Researcher: The target is an SRPBCC family protein from Rhodococcus: MLTVHAEVRTPLDQKLVWGRIGDFFAIHRWHPDAEHTARDDSRNSVRCVALQGGGEAIEELINQTEQSYSYKMVGGSIPVCNYQATVAVARDGESGETVVSWDAEFDADGIPAEQARQLITGFYEGGLAAAVR

The starting nanobody, numbered sequentially, is: QVQLQESGGGLVQAGGSLRVSCAASGRPSYSFTMAWFRQAPGKEREFLAAMSYFGNTKYGDSVRGRFTISRDYAKNSVDLQLDGLRPEDTAVYYCAAARRGSLSETLSGYGYWGQGTQVTVSS

Predicted starting complex, target first:
């Protein structure tokens, strides 16, 4: 079981950032590697994300709050399995900054473990950098 | 800005092999489609291969079966393995990158370019 933690800090307001990223079905509006997102008509909690350059991620929402959502991968072409992840925002009480985090656990599927970890890390870091611009 | 740096060019005898590498850096770091082109003296830049961040590939017709593109996520680099080299493969080999793009075979599909690395194939 591999784990990834990525985070970014910003002076932007927490509710502003969550307004940008908190819609599970709209990741394409903020993440540069997501070309399009479709809600699965037969599975109301599932998104189908078309990835830039081809491929897809099919993901099921597990839980959502006003500050976070958690999801699992149920299909697609990303070389990982047993994947669960959480996107969250919080305020650092000491600095007053917003902390945006993305955490995952998963197994590699068809590639070396370190390559899978770095693939997911790069996807998260690229997205988080875009989210706070 | 994304910065691309090619390496691994050089002189090799016909029939030989060479690996060229392209390291991508920049801030903030984004996932990119990365591609290799080449330009022989007096010719237009030619598409060789491209790879999306997630591993989908496309190859130019002239190099299909001889060249192999691969990606190292830990190094944030994309390599092109050049096998079965011929004198007509002599060229400057360029790395290119596109943010938010499909696998394009055209120059206009890529917004970021390296300075190139010379590959020379002797007979």
């Amino acid at each position: 079981m591999l784990t990834v933690h990525a985070e970014v800090r910003t002076p932007l307001d927490q509710k502003l950032v969550w307004g940008r990223i908190g819609d599970f079905f709209a990741i394409h509006r903020w993440h540069p590697d997501a070309e399009h997102t479709a809600r699965d008509d037969s599975r109301n909690s599932v998104r189908c994300v078309a990835l830039q350059g081809g491929g897809e991620a099919i993901e099921e929402l597990i839980n959502q709050t006003e500050q976070s959502y958690s999801y699992k991968m149920v299909g697609g072409s990303i070389p990982v399995c047993n994947y669960q992840a959480t996107v969250a925002v919080a305020r650092d009480g000491e600095s007053g900054e917003t902390v945006v985090s993305w955490d995952a656990e998963f197994d590699a599927d068809g590639i070396p473990a370190e390559q899978a970890r770095q693939l997911i890390t790069g996807f998260y870091e690229g997205g988080l950098a875009a989210a706070v611009r | 800005q994304v910065q691309l740096q090619e390496s691994g060019g050089g002189l090799v005898q016909a029939g030989g092999s060479l690996r060229v590498s392209c390291a991508a850096s920049g801030r903030p770091s984004y996932s990119f489609t990365m591609a290799w082109f080449r330009q022989a003296p007096g010719k237009e830049r030619e598409f060789l291969a491209a790879m999306s961040y997630f591993g989908n590939t496309k190859y130019g017709d002239s190099v299909r079966g001889r060249f192999t593109i691969s990606r190292d996520y830990a190094k944030n680099s994309v390599d092109l393995q050049l096998d079965g080299l011929r004198p007509e493969d002599t060229a400057v080999y360029y790395c290119a990158a596109a943010r938010r793009g499909s696998l394009s075979e055209t120059l206009s599909g890529y917004g970021y370019w390296g300075q190139g690395t010379q590959v020379t194939v002797s007979s």

Modeller: All structures and outcomes here are unverified predictions, computed rather than measured.

Researcher: The first candidate carries P28Y, Y53L and R100H. The binder's P28 has no steady contact, and its R100 rests against target P32. Its Y53, in CDR2, hydrogen-bonds to the backbone of target Q118 and L119 and lies against L119 and G122. How does it compare with the start?

Modeller: It probably underperforms, and no reliable binding pose emerges. Leucine lacks tyrosine's hydroxyl, which may matter, but the three mutations cannot be separated. The start remains the baseline.

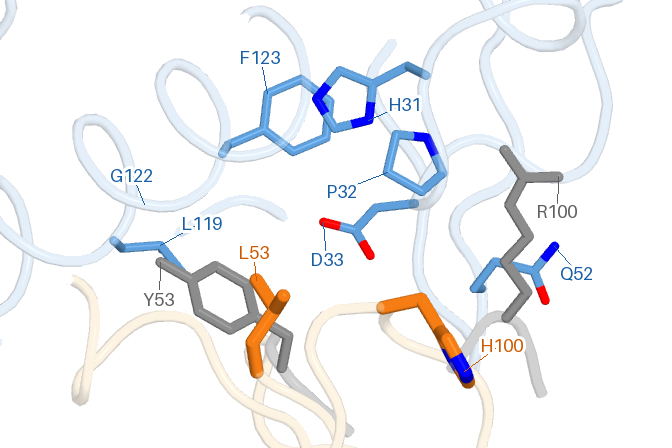
Y53L and R100H near target P32, D33, L119 and G122, with old side chains gray, new ones orange and target residues blue. These views use one predicted model apiece and draw its polar contacts as dashes; the description keeps to bonds found in a majority of the models.

Researcher: Next are T33D, N56R and G101D. Binder T33 has no lasting contact, N56 hydrogen-bonds to the backbone of target G53 and G54, and G101 pairs backbone to backbone with target G53. Which way does affinity move?

Modeller: Likely downward, with no dependable pose. Aspartate might crowd a close backbone approach that glycine allows, though any of the three could be responsible.

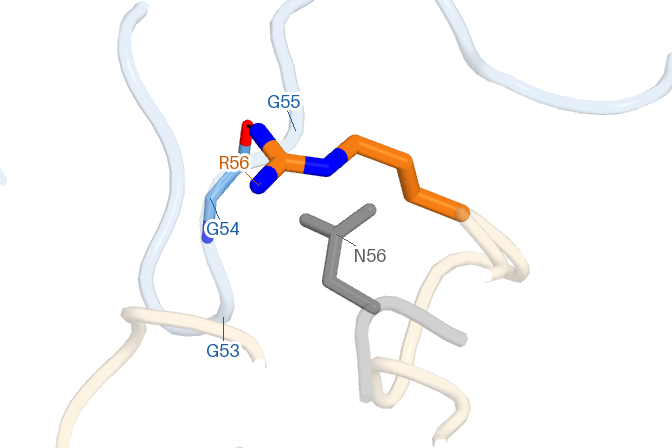
N56R beside target G53, G54 and G55.

Researcher: Is Y53W alone bad news, given the tyrosine's bonds to the target's Q118 and L119 backbone?

Modeller: Yes, predicted binding suffers, and the model cannot place the binder with confidence. Tryptophan is aromatic too, so the site probably needs tyrosine's particular shape or hydroxyl.

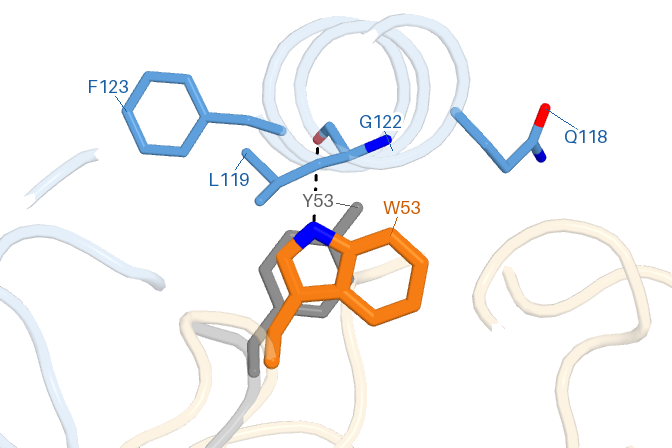
Y53W beside target Q118, L119, G122 and F123.

Researcher: How about S31T, Y53D and R100T? Binder S31 hydrogen-bonds to target D33, Y53 lies on the L119 helix, and R100 meets target P32.

Modeller: This probably falls short of the baseline, again without a settled pose. Aspartate would put a short, charged group against a hydrophobic surface, although the other mutations may contribute.

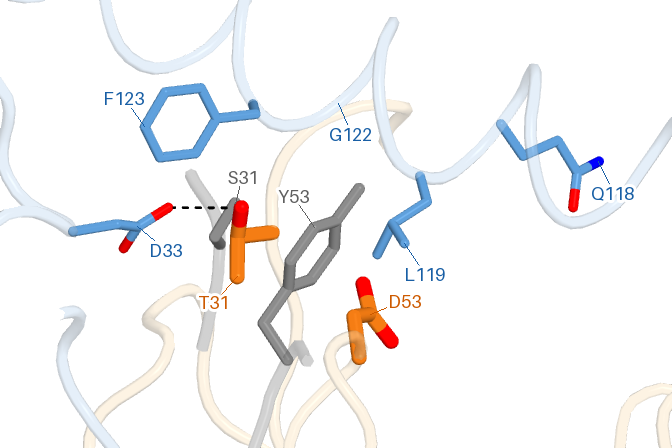
Y53D and S31T near target D33, Q118, L119 and G122.

Researcher: Where do Y30D and S102L take affinity? Binder Y30 only grazes target R133, and S102 grazes target G53.

Modeller: It likely drops, and the pose becomes uncertain. Such faint original contacts don't explain that.

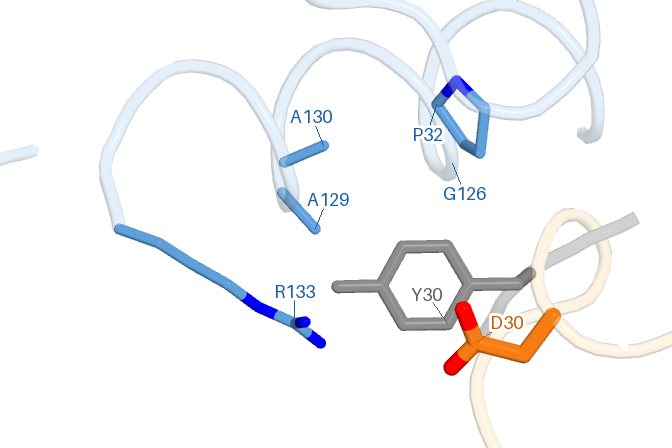
Y30D, laid onto the earlier design's pose, near target P32, A129, A130 and R133.

Researcher: Binder G55, in CDR2, has no steady contact. Does G55L hurt?

Modeller: No, binding is predicted to rise. The leucine reaches target I111, probably burying hydrophobic surface that glycine left uncovered. This becomes the baseline.

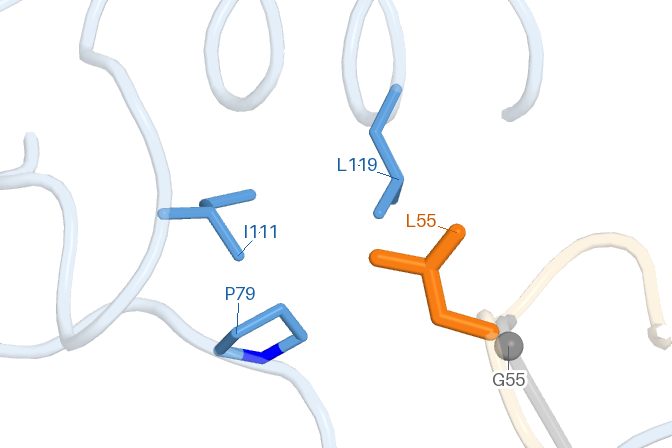
G55L with target P79, I111 and L119.

Researcher: Now N56A, T106S and L107E. Binder N56 bonds to the backbone of target G53 and G54, while T106 and L107 in CDR3 make no regular contact. How does this candidate rate?

Modeller: It probably matches the baseline, which stays. Alanine still touches target G54 without the hydrogen bonds, and binder F54 loses contact with target L119. The CDR3 replacements remain off the target. Asparagine's bonds therefore seem dispensable.

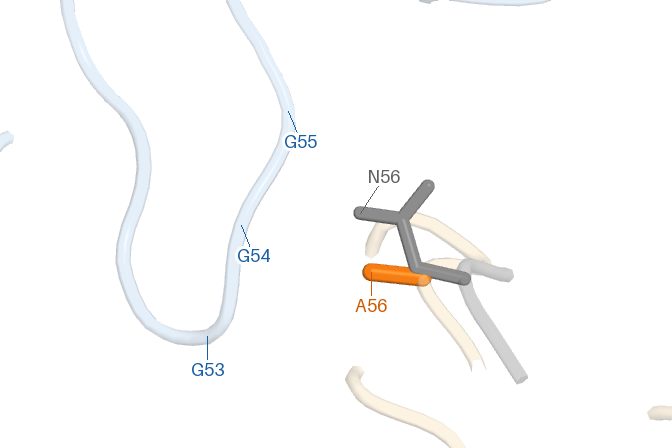
N56A beside target G53, G54 and G55.

Researcher: Binder L103 just brushes target G53. Which way does L103P shift affinity?

Modeller: Likely neither way, so it is not kept. Proline brushes the same glycine, and binder Y53 loses contact with target G122. This peripheral position seems to ask little of its side chain.

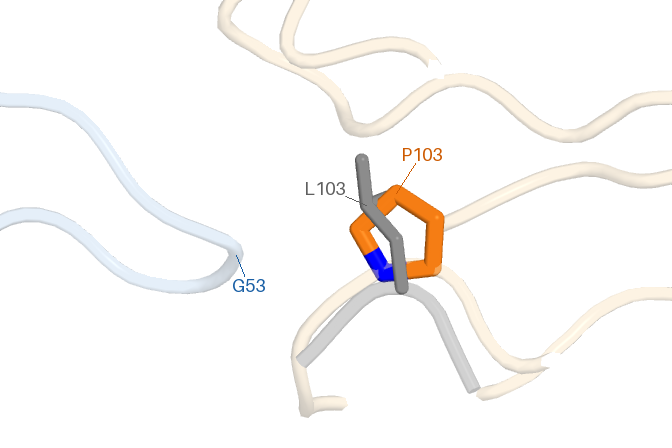
L103P near target G53.

Researcher: Is N56V a setback? It replaces the binder asparagine that bonds to target G53 and G54 and rests on G54.

Modeller: No, predicted binding improves greatly, making this the baseline. Valine sits on target G54 without those bonds, and binder F54 loses its contact with target L119. Alanine showed similar contacts without a gain, so contacts alone don't explain this. The branched side chain may fit the glycine-rich surface better or steady CDR2.

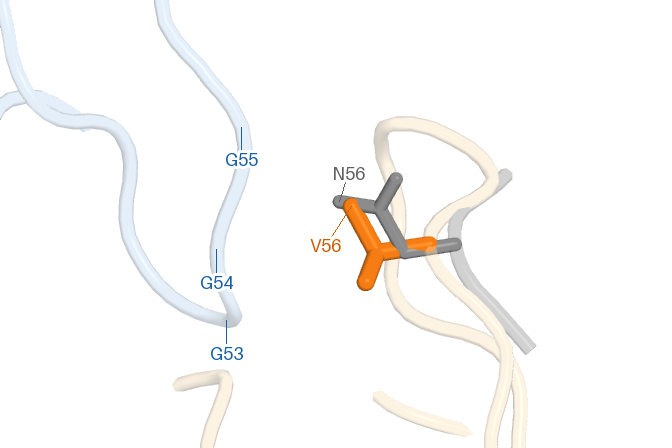
N56V beside target G53, G54 and G55.

Researcher: How do V56R and L103Y compare? Binder V56 rests on target G54, and L103 skims target G53.

Modeller: They probably tie with the baseline, so valine stays. Arginine lies across target G54 and G55, while the new tyrosine has no steady contact. Binder Y53 gains a bond to the target's F123 backbone, and binder F54 and L55 gain contacts with target L119 and I111, respectively. However, framework D72 and Y73 lose their bonds to target Q115, so the gains and losses may cancel.

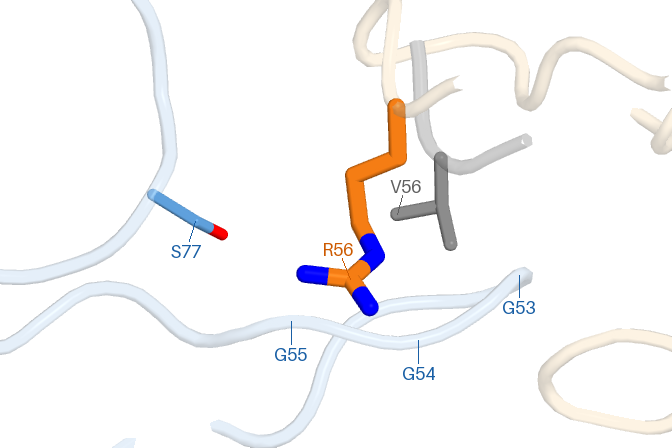
V56R with target G53, G54, G55 and S77.

Researcher: Binder S102 and L103 both lightly touch target G53. What do S102P and L103P together do to affinity?

Modeller: It is likely unchanged, and the baseline stands. Both prolines keep that light touch, and any stiffening of CDR3 brings no evident benefit.

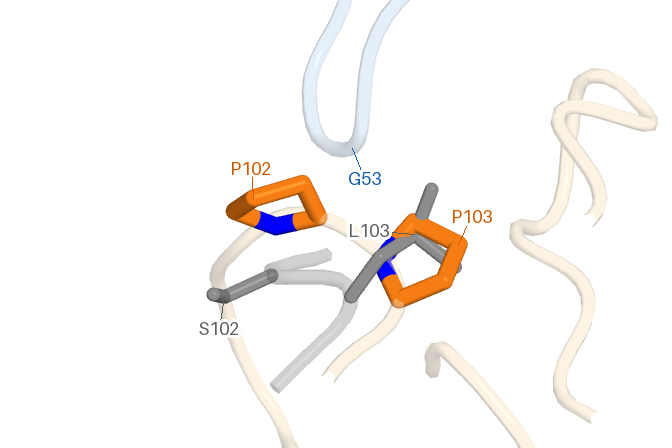
S102P and L103P near target G53.

Researcher: This candidate combines R99L with S102P and L103P. Binder R99 has no steady contact in the baseline, and the other two skim target G53. Is that bad news?

Modeller: No, binding is expected to rise, and all three are kept. L99 stays off the target and the prolines still skim G53, but binder L55 gains contact with target P79. Since the prolines alone were neutral, R99L probably makes the difference in their company. In the starting design R99 lay near target R133, so relief of charge repulsion is possible, though unproven.

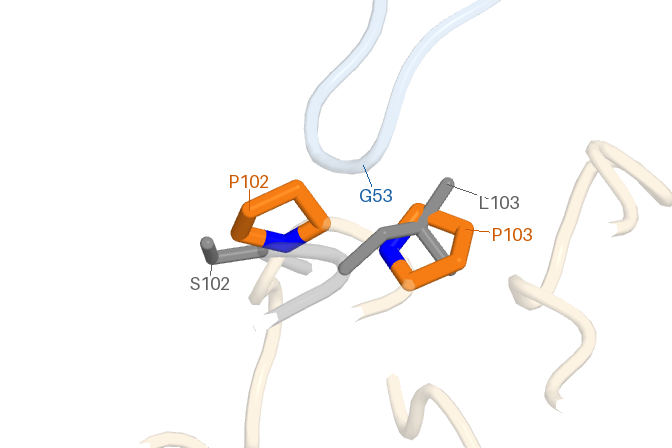
S102P and L103P, from the candidate with R99L, near target G53.

Researcher: Binder R100 now forms a salt bridge with target D33, bonds to the P32 backbone and lies against P32 and Q52. How does R100K fare?

Modeller: It probably underperforms the baseline. Lysine merely grazes target Q52, and a new contact between binder P102 and target G53 does not compensate. Charge alone seems insufficient, as arginine's flat guanidinium group can pack and donate hydrogen bonds in several directions.

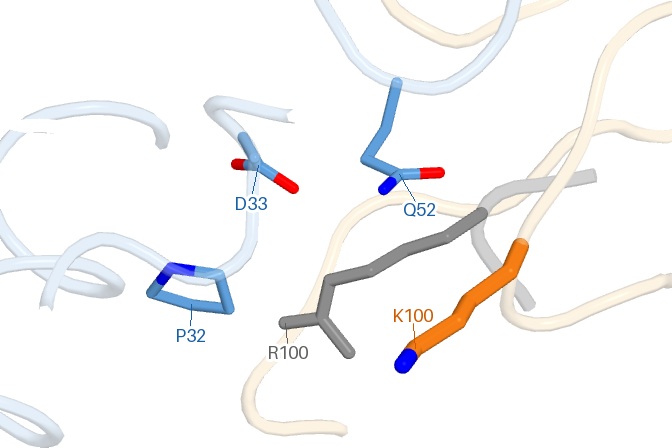
R100K with target P32, D33 and Q52.

Researcher: Next come Y30S and F54V. Binder Y30 has no steady contact, while F54 nestles among target D33, L51, I78 and F123. Where does affinity go?

Modeller: Likely far downward, and the pose shifts. Valine contacts only target G53. Binder S31 loses its bond to target D33, and Y53 loses its hold on target L119. New contacts, including binder S30 bonding to target Q118, don't make up for that. Valine is plausibly too small for the pocket, though this pair doesn't isolate it.

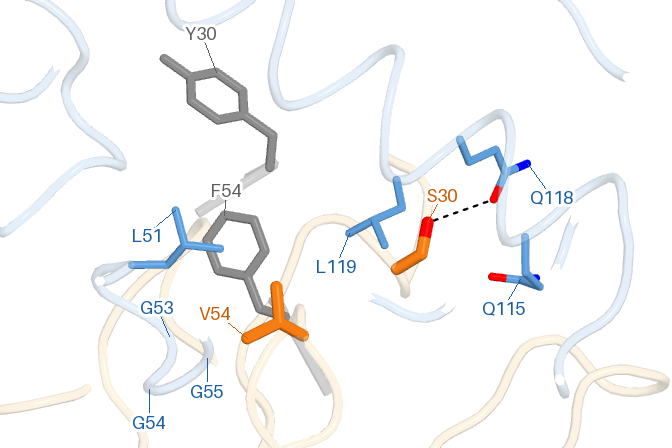
F54V and Y30S near target L51, G53, Q118 and L119.

Researcher: Does Y53L by itself do harm? In this baseline the binder's tyrosine rests on target L119 and bonds to its backbone.

Modeller: Yes, predicted binding suffers badly, with no credible pose. Hydrophobicity alone seems inadequate here. As with tryptophan, the likely problem is losing a ring that positions a hydroxyl against the helix backbone.

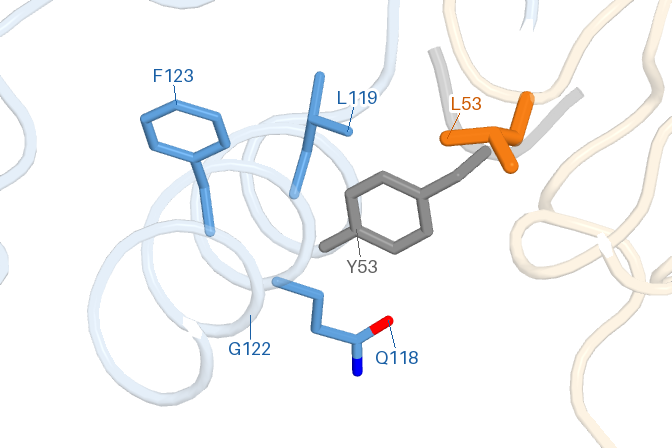
Y53L beside target Q118, L119, G122 and F123.

Researcher: How does F54Q measure up, replacing the binder ring that sits among target D33, L51, I78 and F123?

Modeller: It probably falls far below the baseline. Glutamine still touches target L51 and I78 and bonds to the G53 backbone, but misses D33 and F123. Binder L55 loses target P79, and Y73 loses its bond to target Q115, while binder S52 and R71 gain bonds to target G53 and Q115, respectively. Added hydrogen bonds apparently cannot replace a large hydrophobic ring in this pocket.

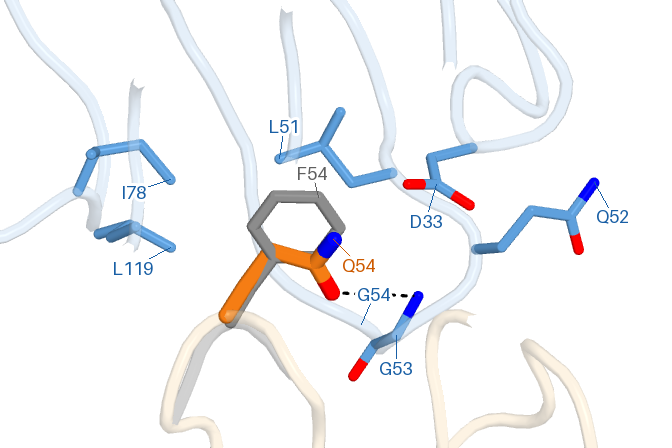
F54Q with target D33, L51, G53 and I78.

Researcher: Neither Y30 nor M34, in the binder's CDR1, has a steady contact. Which way do Y30G and M34Y move affinity?

Modeller: Likely upward, so both are kept. Neither new residue engages the target, and binder R100 loses its bond to the target's P32 backbone. The contacts don't explain the gain. CDR1 might sit more favorably, but neither mutation can be credited alone.

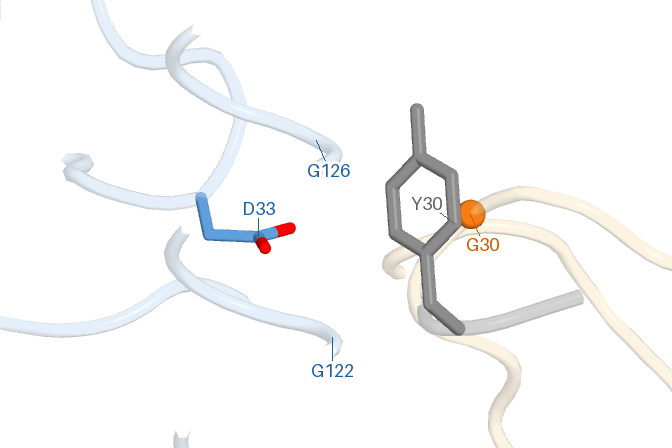
Y30G near target D33, G122 and G126.

Researcher: Which design comes out best overall?

Modeller: That last candidate, carrying Y30G, M34Y, G55L, N56V, R99L, S102P and L103P. It is predicted to bind far better than the start, with a confidently modelled interface. Its sequence is: QVQLQESGGGLVQAGGSLRVSCAASGRPSGSFTYAWFRQAPGKEREFLAAMSYFLVTKYGDSVRGRFTISRDYAKNSVDLQLDGLRPEDTAVYYCAAALRGPPSETLSGYGYWGQGTQVTVSS

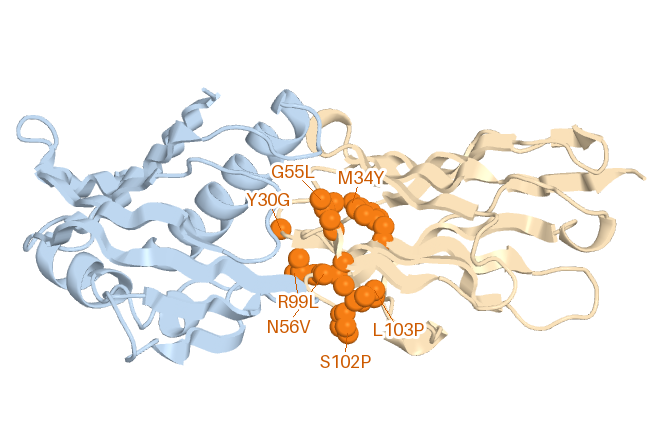
The whole final complex, with the target pale blue, the binder pale orange and side chains that differ from the start as orange spheres.

Researcher: What does this target want from a binder?

Modeller: The predictions favor an interface centered on CDR2. Binder position 53 suits tyrosine, bonding to the backbone of target Q118 and L119. Position 54 suits phenylalanine, set among target L51, I78, L119 and F123. Leucine at 55 covers target P79, I111 and L119. Valine at 56 lies on target G54, though arginine also appears tolerated there.

Around that core, they favor keeping binder R100 and S31 paired with target D33, framework D72 and Y73 bonded to target Q115, and Y73 against Q118 and L119. Leucine is preferred over arginine at binder 99, at least alongside prolines at 102 and 103.

They argue against replacing binder Y53, putting a small or polar side chain at 54, or treating lysine as a stand-in for R100.